Side-chain requirements of a nanobody directed at a Mytilus xylosyltransferase oxt-like protein

The site on the Mytilus xylosyltransferase oxt-like protein posed a problem of mixed chemistry. Aliphatic side chains on a strand and a helix lay among acidic, basic and aromatic ones, so a binder had to cover nonpolar surface while accommodating the polar groups around it. The binder was a nanobody (VHH) of 119 residues.

Target sequence, possibly a single domain of the protein: MNPDVSPTAAVSCLIKTCQNGNCVNDSCQCTPNYAGDYCQKAYSLSGCYWNDLPVELIIPLITPQICVDACIKGSYEYAGLRIGYRCKCGTNISDPFQAAMSACDVDCNGDSAYKCGGAQAMSIYHIV

Starting nanobody sequence: QVQLVESGGGLVQPGGSLRLSCAASGSRFRLNGMGWYRQAPGEQRESVASMYPFGLTTYADSVKGRFTISRDNAKNTVALQMNSLKPEDTAVYYCHAVFKDDDDDDDYWGQGTQVTVSS

Backbone model:
Amino acid sequence: MNPDVSPTAAVSCLIKTCQNGNCVNDSCQCTPNYAGDYCQKAYSLSGCYWNDLPVELIIPLITPQICVDACIKGSYEYAGLRIGYRCKCGTNISDPFQAAMSACDVDCNGDSAYKCGGAQAMSIYHIV
Amino acid sequence: QVQLVESGGGLVQPGGSLRLSCAASGSRFRLNGMGWYRQAPGEQRESVASMYPFGLTTYADSVKGRFTISRDNAKNTVALQMNSLKPEDTAVYYCHAVFKDDDDDDDYWGQGTQVTVSS
């Protein structure tokens, strides 16, 4: 009765059930706009913001889904991307101060199909 | 002042396994992530696997299911277990570490360890 809780151990596809995705090579490949180890969380772009978020990670080949996954693992509800490789996590956007989308004009270093904030503004995703 | 020391490379037959290890020493302030890149002759250096805070791991598509990155919590050491090795995995493997700075981010590279998969 000892569930696999090791952060470095993968659960086999023989027993892993992905909610919004398919298990391939012992990991869930999530459908678009889902994330988490079992694709159990939806996420969506809330917009471009001048606001900050308190927890920062540096992820050189970032994509929005990677940043969202990190923030889910840290138990946060918001994931923000800035300057193409910075990921920030938080529980809320205190006093939202929205920017024009043109302020979030830096491509994600991990996938140029997405914008990962700008020099000062963040692309902020909400995780449900 | 930060030094990354790789070990564990070598020659292995197709289908074999190797375990790479990388130890970081020197300044430990604001370590953000560690991982592995590789470069084959005539190719650009590519990311293989990385580990970030909260237990987040990333893998190149070409190695998913075959390679596993792990960390020794006590020693700032990451390991890369490489199973089911193929000739196309032949490359120099580099340890990479990222440190967060208030003004600039710093990254550091090891000197590399050769992995050769050949009959």

All structures and binding outcomes described here were computed by a predictive model, and none was measured. Residues were numbered sequentially along each chain, without an antibody numbering scheme. The starting nanobody met the target through all three of its complementarity-determining loops, CDR1, CDR2 and CDR3. Each candidate was made by substitution in the working design, the best nanobody up to that point, and was compared with it.

1. In the Val98→Trp variant, predicted recognition of the target was much poorer. Valine at this CDR3 position had rested against the target's Ile58 and Pro60. Tryptophan reached the same residues, but the binder's Lys100 lost its hydrogen bond to the backbone of the target's Glu56. The bulky indole probably disturbed the loop without finding new surface to cover. Val98 was retained.

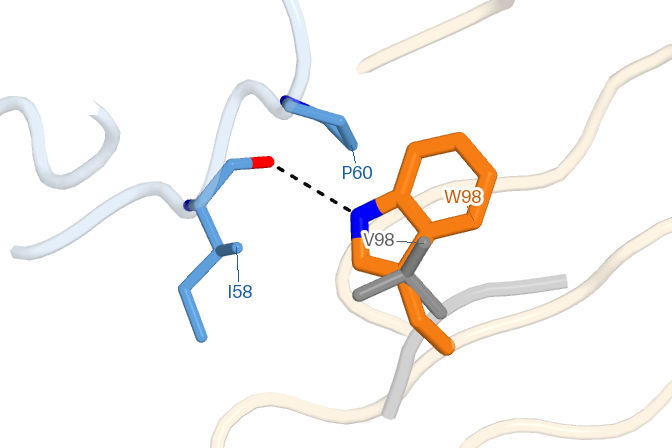
Val98→Trp beside the target's Ile58 and Pro60, with the old side chain in gray, the new one in orange and target residues in blue. Dashes in these pictures mark polar contacts in a single prediction; only those that persist from model to model count as bonds in the text.

2. Phe54→Gly, in CDR2, was flagged for a large loss of predicted affinity. The phenyl ring had lain between the target's strand residues Val55 and Leu57 and its helix residues Lys73 and Gly74. Without it, the model could not place the nanobody reliably. Glycine both removes nonpolar surface and loosens the backbone, and either effect might have contributed. The substitution was discarded.

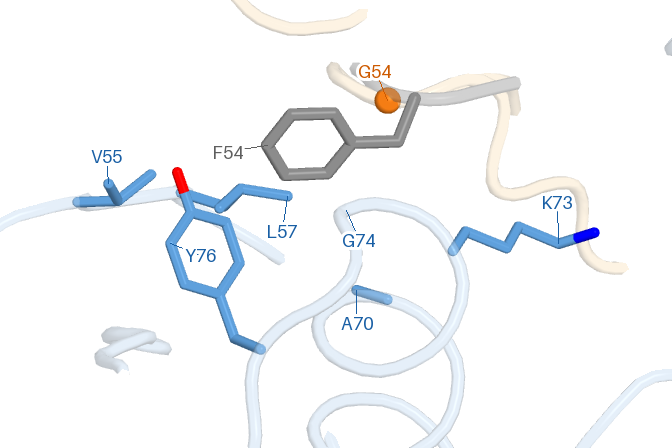
Phe54→Gly, superimposed on the earlier design's pose, with the target's Val55, Leu57, Ala70, Lys73, Gly74 and Tyr76.

3. Arg30→Gly was evaluated next, and this binder was predicted to bind about as strongly as the working design. Neither residue made a persistent contact with the target from this CDR1 position, which suggested that the long, charged side chain added little to the interface. The working design was left unchanged.

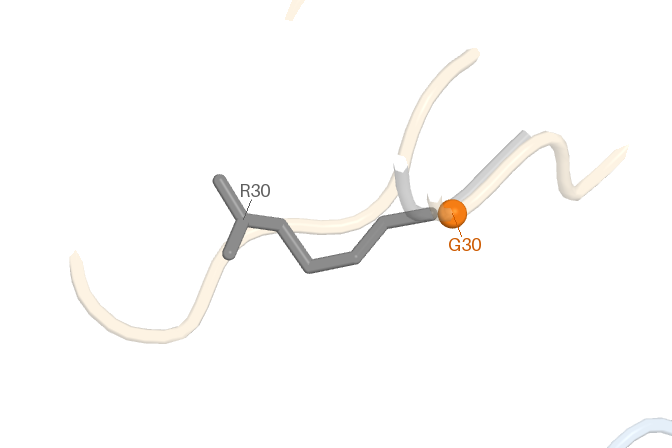
Arg30→Gly, with no target residue near enough to be drawn.

4. With Pro53→Leu in CDR2, modelled recognition of the target was better. Both residues touched the target's Leu57, and the altered contacts lay elsewhere. The binder's Asn32 gained a hydrogen bond to the backbone of the target's Glu56, while Lys100 exchanged its own bond to that backbone for a salt bridge with the glutamate side chain. Leucine may have fitted Leu57 more closely, or relieved a constraint that proline placed on the loop. This candidate became the working design.

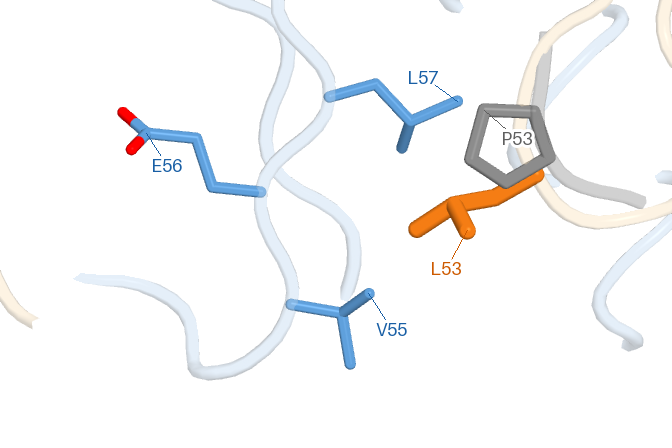
Pro53→Leu beside the target's Val55, Glu56 and Leu57.

5. Asn32→Tyr, in CDR1, registered as a large drop in expected affinity. Asparagine had hydrogen-bonded to the backbone of the target's Glu56 and Ile58 and had lain against Leu57 and Ile58. Tyrosine kept only the contact with Leu57. A short amide can pair with the exposed backbone of a strand, whereas the tyrosine hydroxyl probably sat too far out to do so. Asn32 was kept.

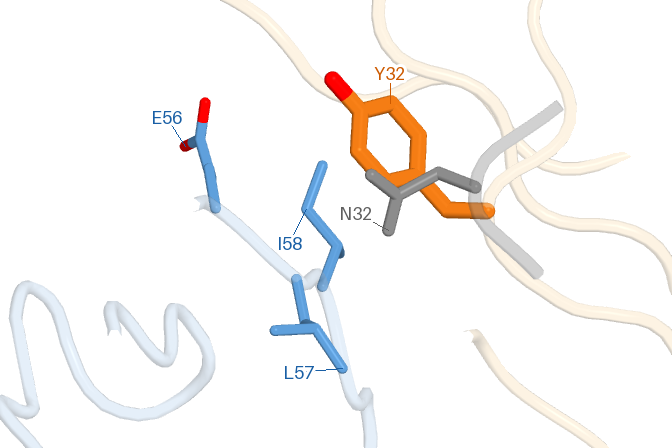
Asn32→Tyr beside the target's Glu56, Leu57 and Ile58.

6. The Leu53→Ile candidate was predicted to bind far more weakly than the working design. Isoleucine still met the target's Leu57, and the binder's Phe54 even gained a contact with the target's Tyr76, so the contacts did not account for the result. Isoleucine branches closer to the backbone than leucine does, and that shape may have suited the loop poorly. Leucine stayed in place.

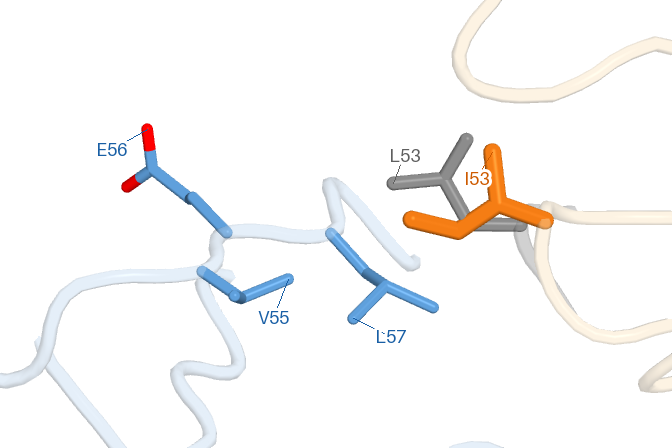
Leu53→Ile beside the target's Val55, Glu56 and Leu57.

7. In the variant combining Gly55→Asp and Leu56→Phe in CDR2 with Lys100→Leu in CDR3, predicted recognition improved. The binder's Phe56 kept the leucine's contacts with the target's Asp69, Ala70 and Lys73 and extended to Ile59 and Ile66. Asp55, like the glycine before it, only grazed Lys73. Leu100 stayed against the target's Glu56, giving up the salt bridge but also removing a positive charge from near the target's Arg86. Elsewhere, the binder's Phe54 reached Tyr76 and its Tyr52 lost touch with Pro60. Wider nonpolar coverage and reduced repulsion were both plausible causes, which this candidate could not separate. All three substitutions were carried forward.

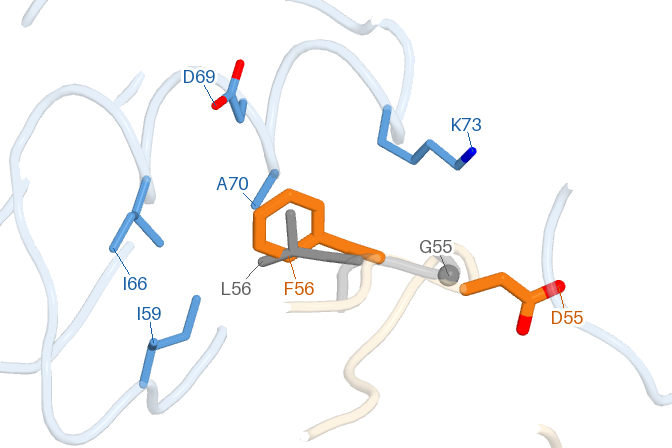
Leu56→Phe and Gly55→Asp beside the target's Ile59, Ile66, Asp69, Ala70 and Lys73.

8. Leu53→Ala was marked by a steep fall in computed affinity. Alanine remained in contact with the target's Leu57, so no partner was lost outright. A methyl group, however, buries much less surface than a leucine side chain, and it probably left this part of the interface underfilled. The substitution was not adopted.

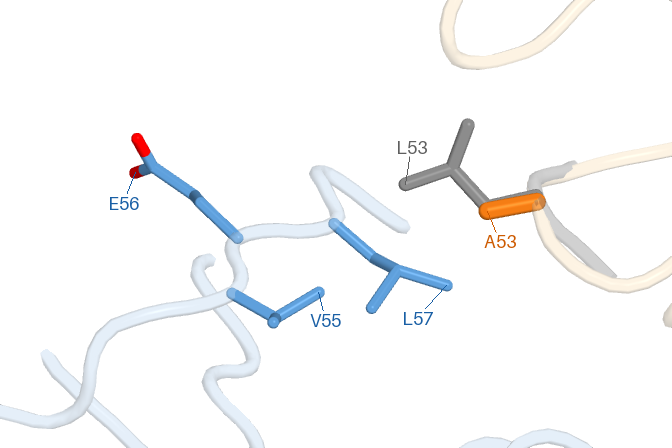
Leu53→Ala beside the target's Val55, Glu56 and Leu57.

9. On evaluation, Phe54→Gln gave a binder expected to bind much more weakly than the working design. Phenylalanine had been in contact with the target's Val55, Leu57, Lys73, Gly74 and Tyr76, whereas the glutamine variant had no dependable binding orientation. Since a sizeable polar side chain fared as poorly as glycine had, the position appeared to need the flat, nonpolar surface of the ring. Phe54 was retained.

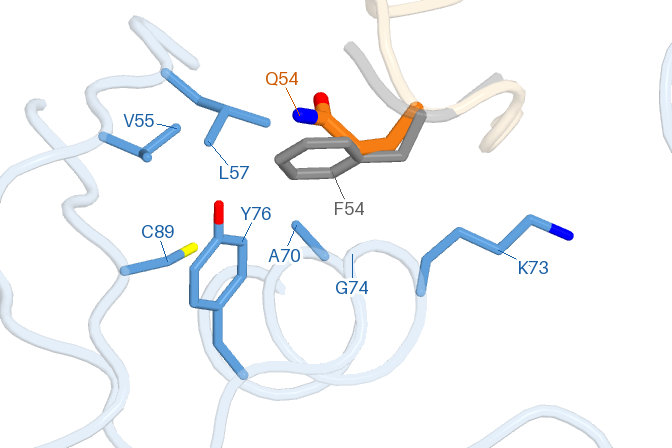
Phe54→Gln, overlaid on the earlier design's pose, with the target's Val55, Leu57, Ala70, Lys73, Gly74, Tyr76 and Cys89.

10. In the Asp106→Tyr variant, the target was predicted to be better recognized. Neither side chain engaged the target consistently from this CDR3 position, and the only change at the interface was that the binder's Phe56 drew away from the target's Ile59. The contacts therefore did not explain the gain. Removing a charge from a long run of aspartates may have helped the loop to settle. The candidate became the working design.

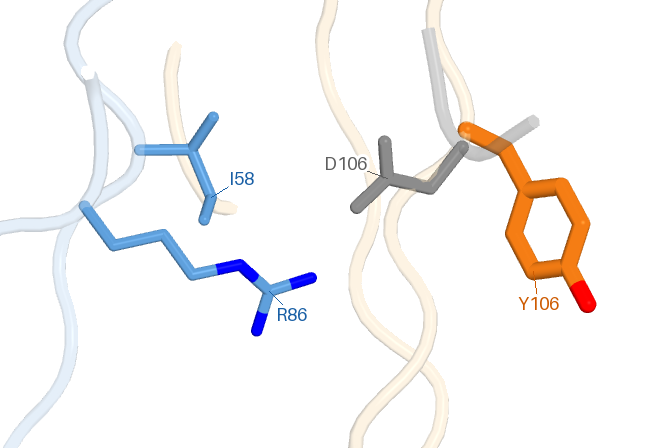
Asp106→Tyr, shown with the target's Ile58 and Arg86.

11. Phe56→Tyr, Val98→Phe and Asp105→Val, made together, were flagged for a loss of predicted affinity. In CDR2, Tyr56 gained the target's Ile59 but lost Lys73, and in CDR3, Phe98 added Pro60 to the existing contact with Ile58. Val105 also touched Ile58, but lacked the aspartate's packing and hydrogen bond with the target's Tyr85 and its salt bridge with Arg86. The binder's Asp103 meanwhile came close to the like-charged Glu56 of the target. The lost polar bonds offered a likely explanation, although no one substitution could be held responsible. None was kept.

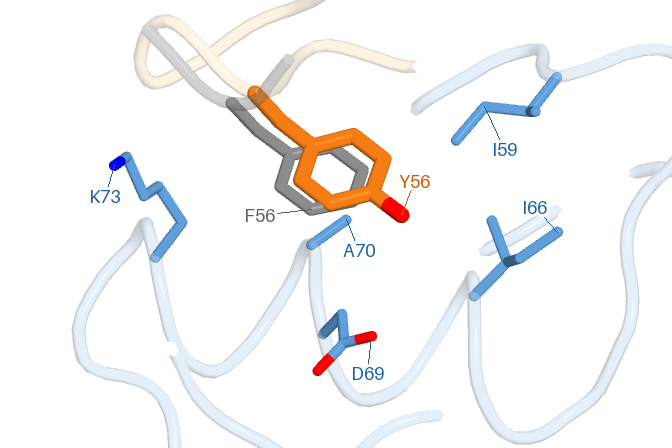
Phe56→Tyr beside the target's Ile59, Ile66, Asp69, Ala70 and Lys73.

12. When Asn32→Phe was evaluated, the binder was predicted to bind far more weakly than the working design. The hydrogen bonds to the backbone of the target's Glu56 and Ile58 disappeared, and the ring only brushed Glu56 and Leu57. New contacts of the binder's Tyr52 with Pro60 and its Phe56 with Ile59 did not compensate. As with tyrosine, an aromatic ring seemed unable to stand in for a small amide at the strand backbone. Asparagine was kept.

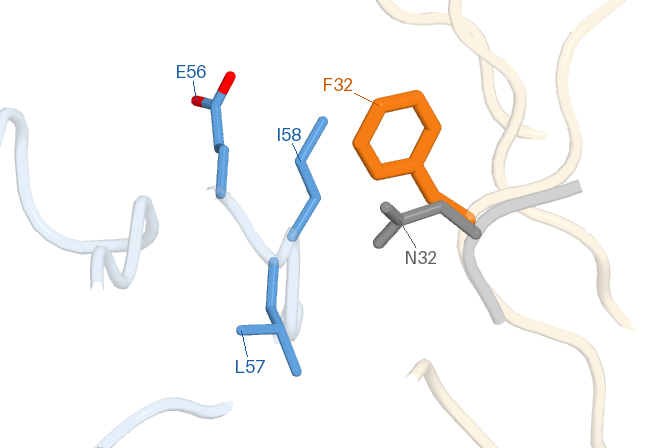
Asn32→Phe beside the target's Glu56, Leu57 and Ile58.

13. With Asp103→Gln in CDR3, modelled recognition was essentially intact. Both residues formed a hydrogen bond to the target's Arg86 through their own backbone. Such a bond does not require a particular side chain, which probably explained why the charge could be removed with little effect. The working design retained aspartate.

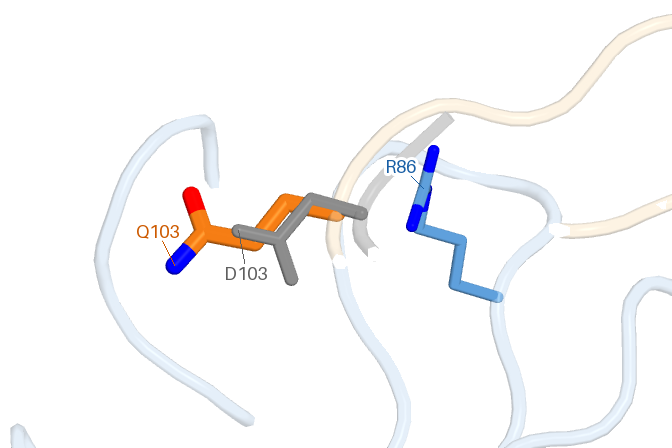
Asp103→Gln beside the target's Arg86.

14. Leu53→Ala, now made in the design carrying Tyr106, registered as a large loss of expected affinity. Alanine scarcely reached the target's Leu57, and the effects spread to the other loops. The binder's Asn32 lost its hydrogen bond to the target's Glu56 backbone, Val98 left Ile58, and Asp105 lost its hydrogen bond to Tyr85, although Phe56 regained Ile59. Leucine thus appeared to help seat the nanobody as a whole, and it was again retained.

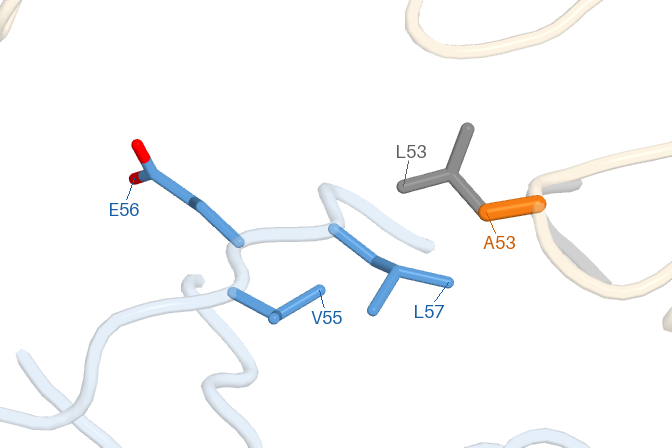
Leu53→Ala beside the target's Val55, Glu56 and Leu57.

15. The Phe56→Leu candidate, which restored the starting residue in CDR2, was predicted to bind more weakly than the working design. Leucine kept the contacts with the target's Asp69, Ala70 and Lys73 but fell short of Ile66. The binder's Phe54 lost Tyr76 and its Asp103 approached the target's negatively charged Glu56, while Tyr52 recovered Pro60. This reversion isolated one substitution from candidate 7 and supported a contribution from phenylalanine itself, probably through fuller coverage of the helix. Phe56 stayed.

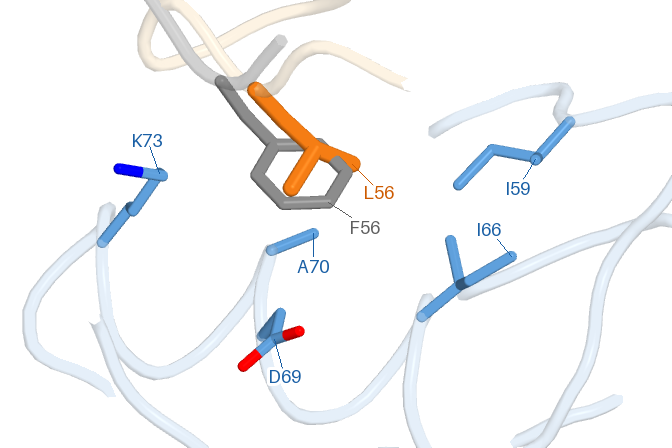
Phe56→Leu beside the target's Ile59, Ile66, Asp69, Ala70 and Lys73.

16. In the Asp105→Glu variant, predicted recognition was about the same. Glutamate preserved the packing and hydrogen bond with the target's Tyr85 and the salt bridge with Arg86, but no longer touched Ile58. The binder's Phe56 gained Ile59, and its Asp103 moved near the like charge of the target's Glu56. The carboxylate seemed to matter more than the length of the chain that carried it. The substitution was not carried forward.

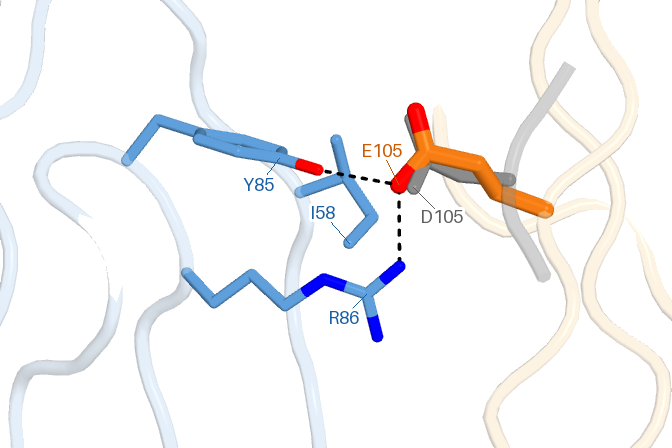
Asp105→Glu beside the target's Ile58, Tyr85 and Arg86.

The best design overall was candidate 10, which carried Pro53→Leu, Gly55→Asp, Leu56→Phe, Lys100→Leu and Asp106→Tyr. It was predicted to bind far better than the starting nanobody, and its interface was modelled with confidence.

Final nanobody sequence: QVQLVESGGGLVQPGGSLRLSCAASGSRFRLNGMGWYRQAPGEQRESVASMYLFDFTTYADSVKGRFTISRDNAKNTVALQMNSLKPEDTAVYYCHAVFLDDDDDYDYWGQGTQVTVSS

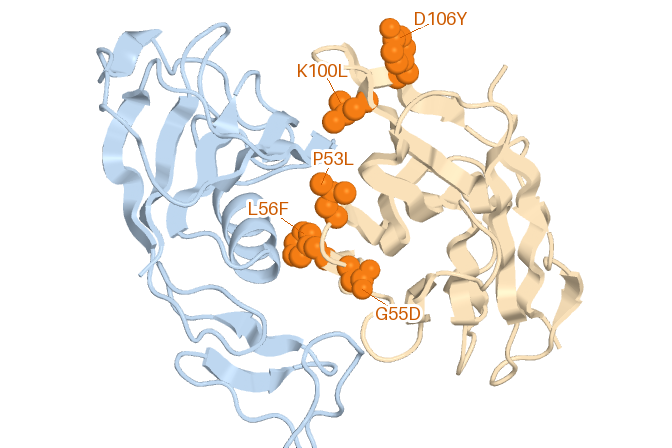
The final complex, with the target in pale blue, the binder in pale orange and the side chains that differ from the start as orange spheres.

Taken together, the predictions favored a nonpolar CDR2 spanning the target's strand and helix. They called for leucine at binder position 53 against Leu57, phenylalanine at 54 among Val55, Leu57, Lys73, Gly74 and Tyr76, and phenylalanine at 56 along the helix from Ile66 to Lys73. In CDR1, they favored the small amide of Asn32, bonded to the backbone of the target's Glu56 and Ile58.

In CDR3, the preferred design placed the aliphatic Val98 and Leu100 against the target's Ile58, although Leu100, like Asp55 in CDR2, was never tested alone. Either acidic residue at binder position 105 suited the target's Tyr85 and Arg86. Tyrosine was favored over aspartate at 106 without a steady contact, and positions 30 and 103 tolerated the replacements tried. The predictions argued against aromatic rings at 32, alanine or isoleucine at 53, glycine or glutamine at 54 and tryptophan at 98, and, less strongly, against the starting proline at 53 and leucine at 56.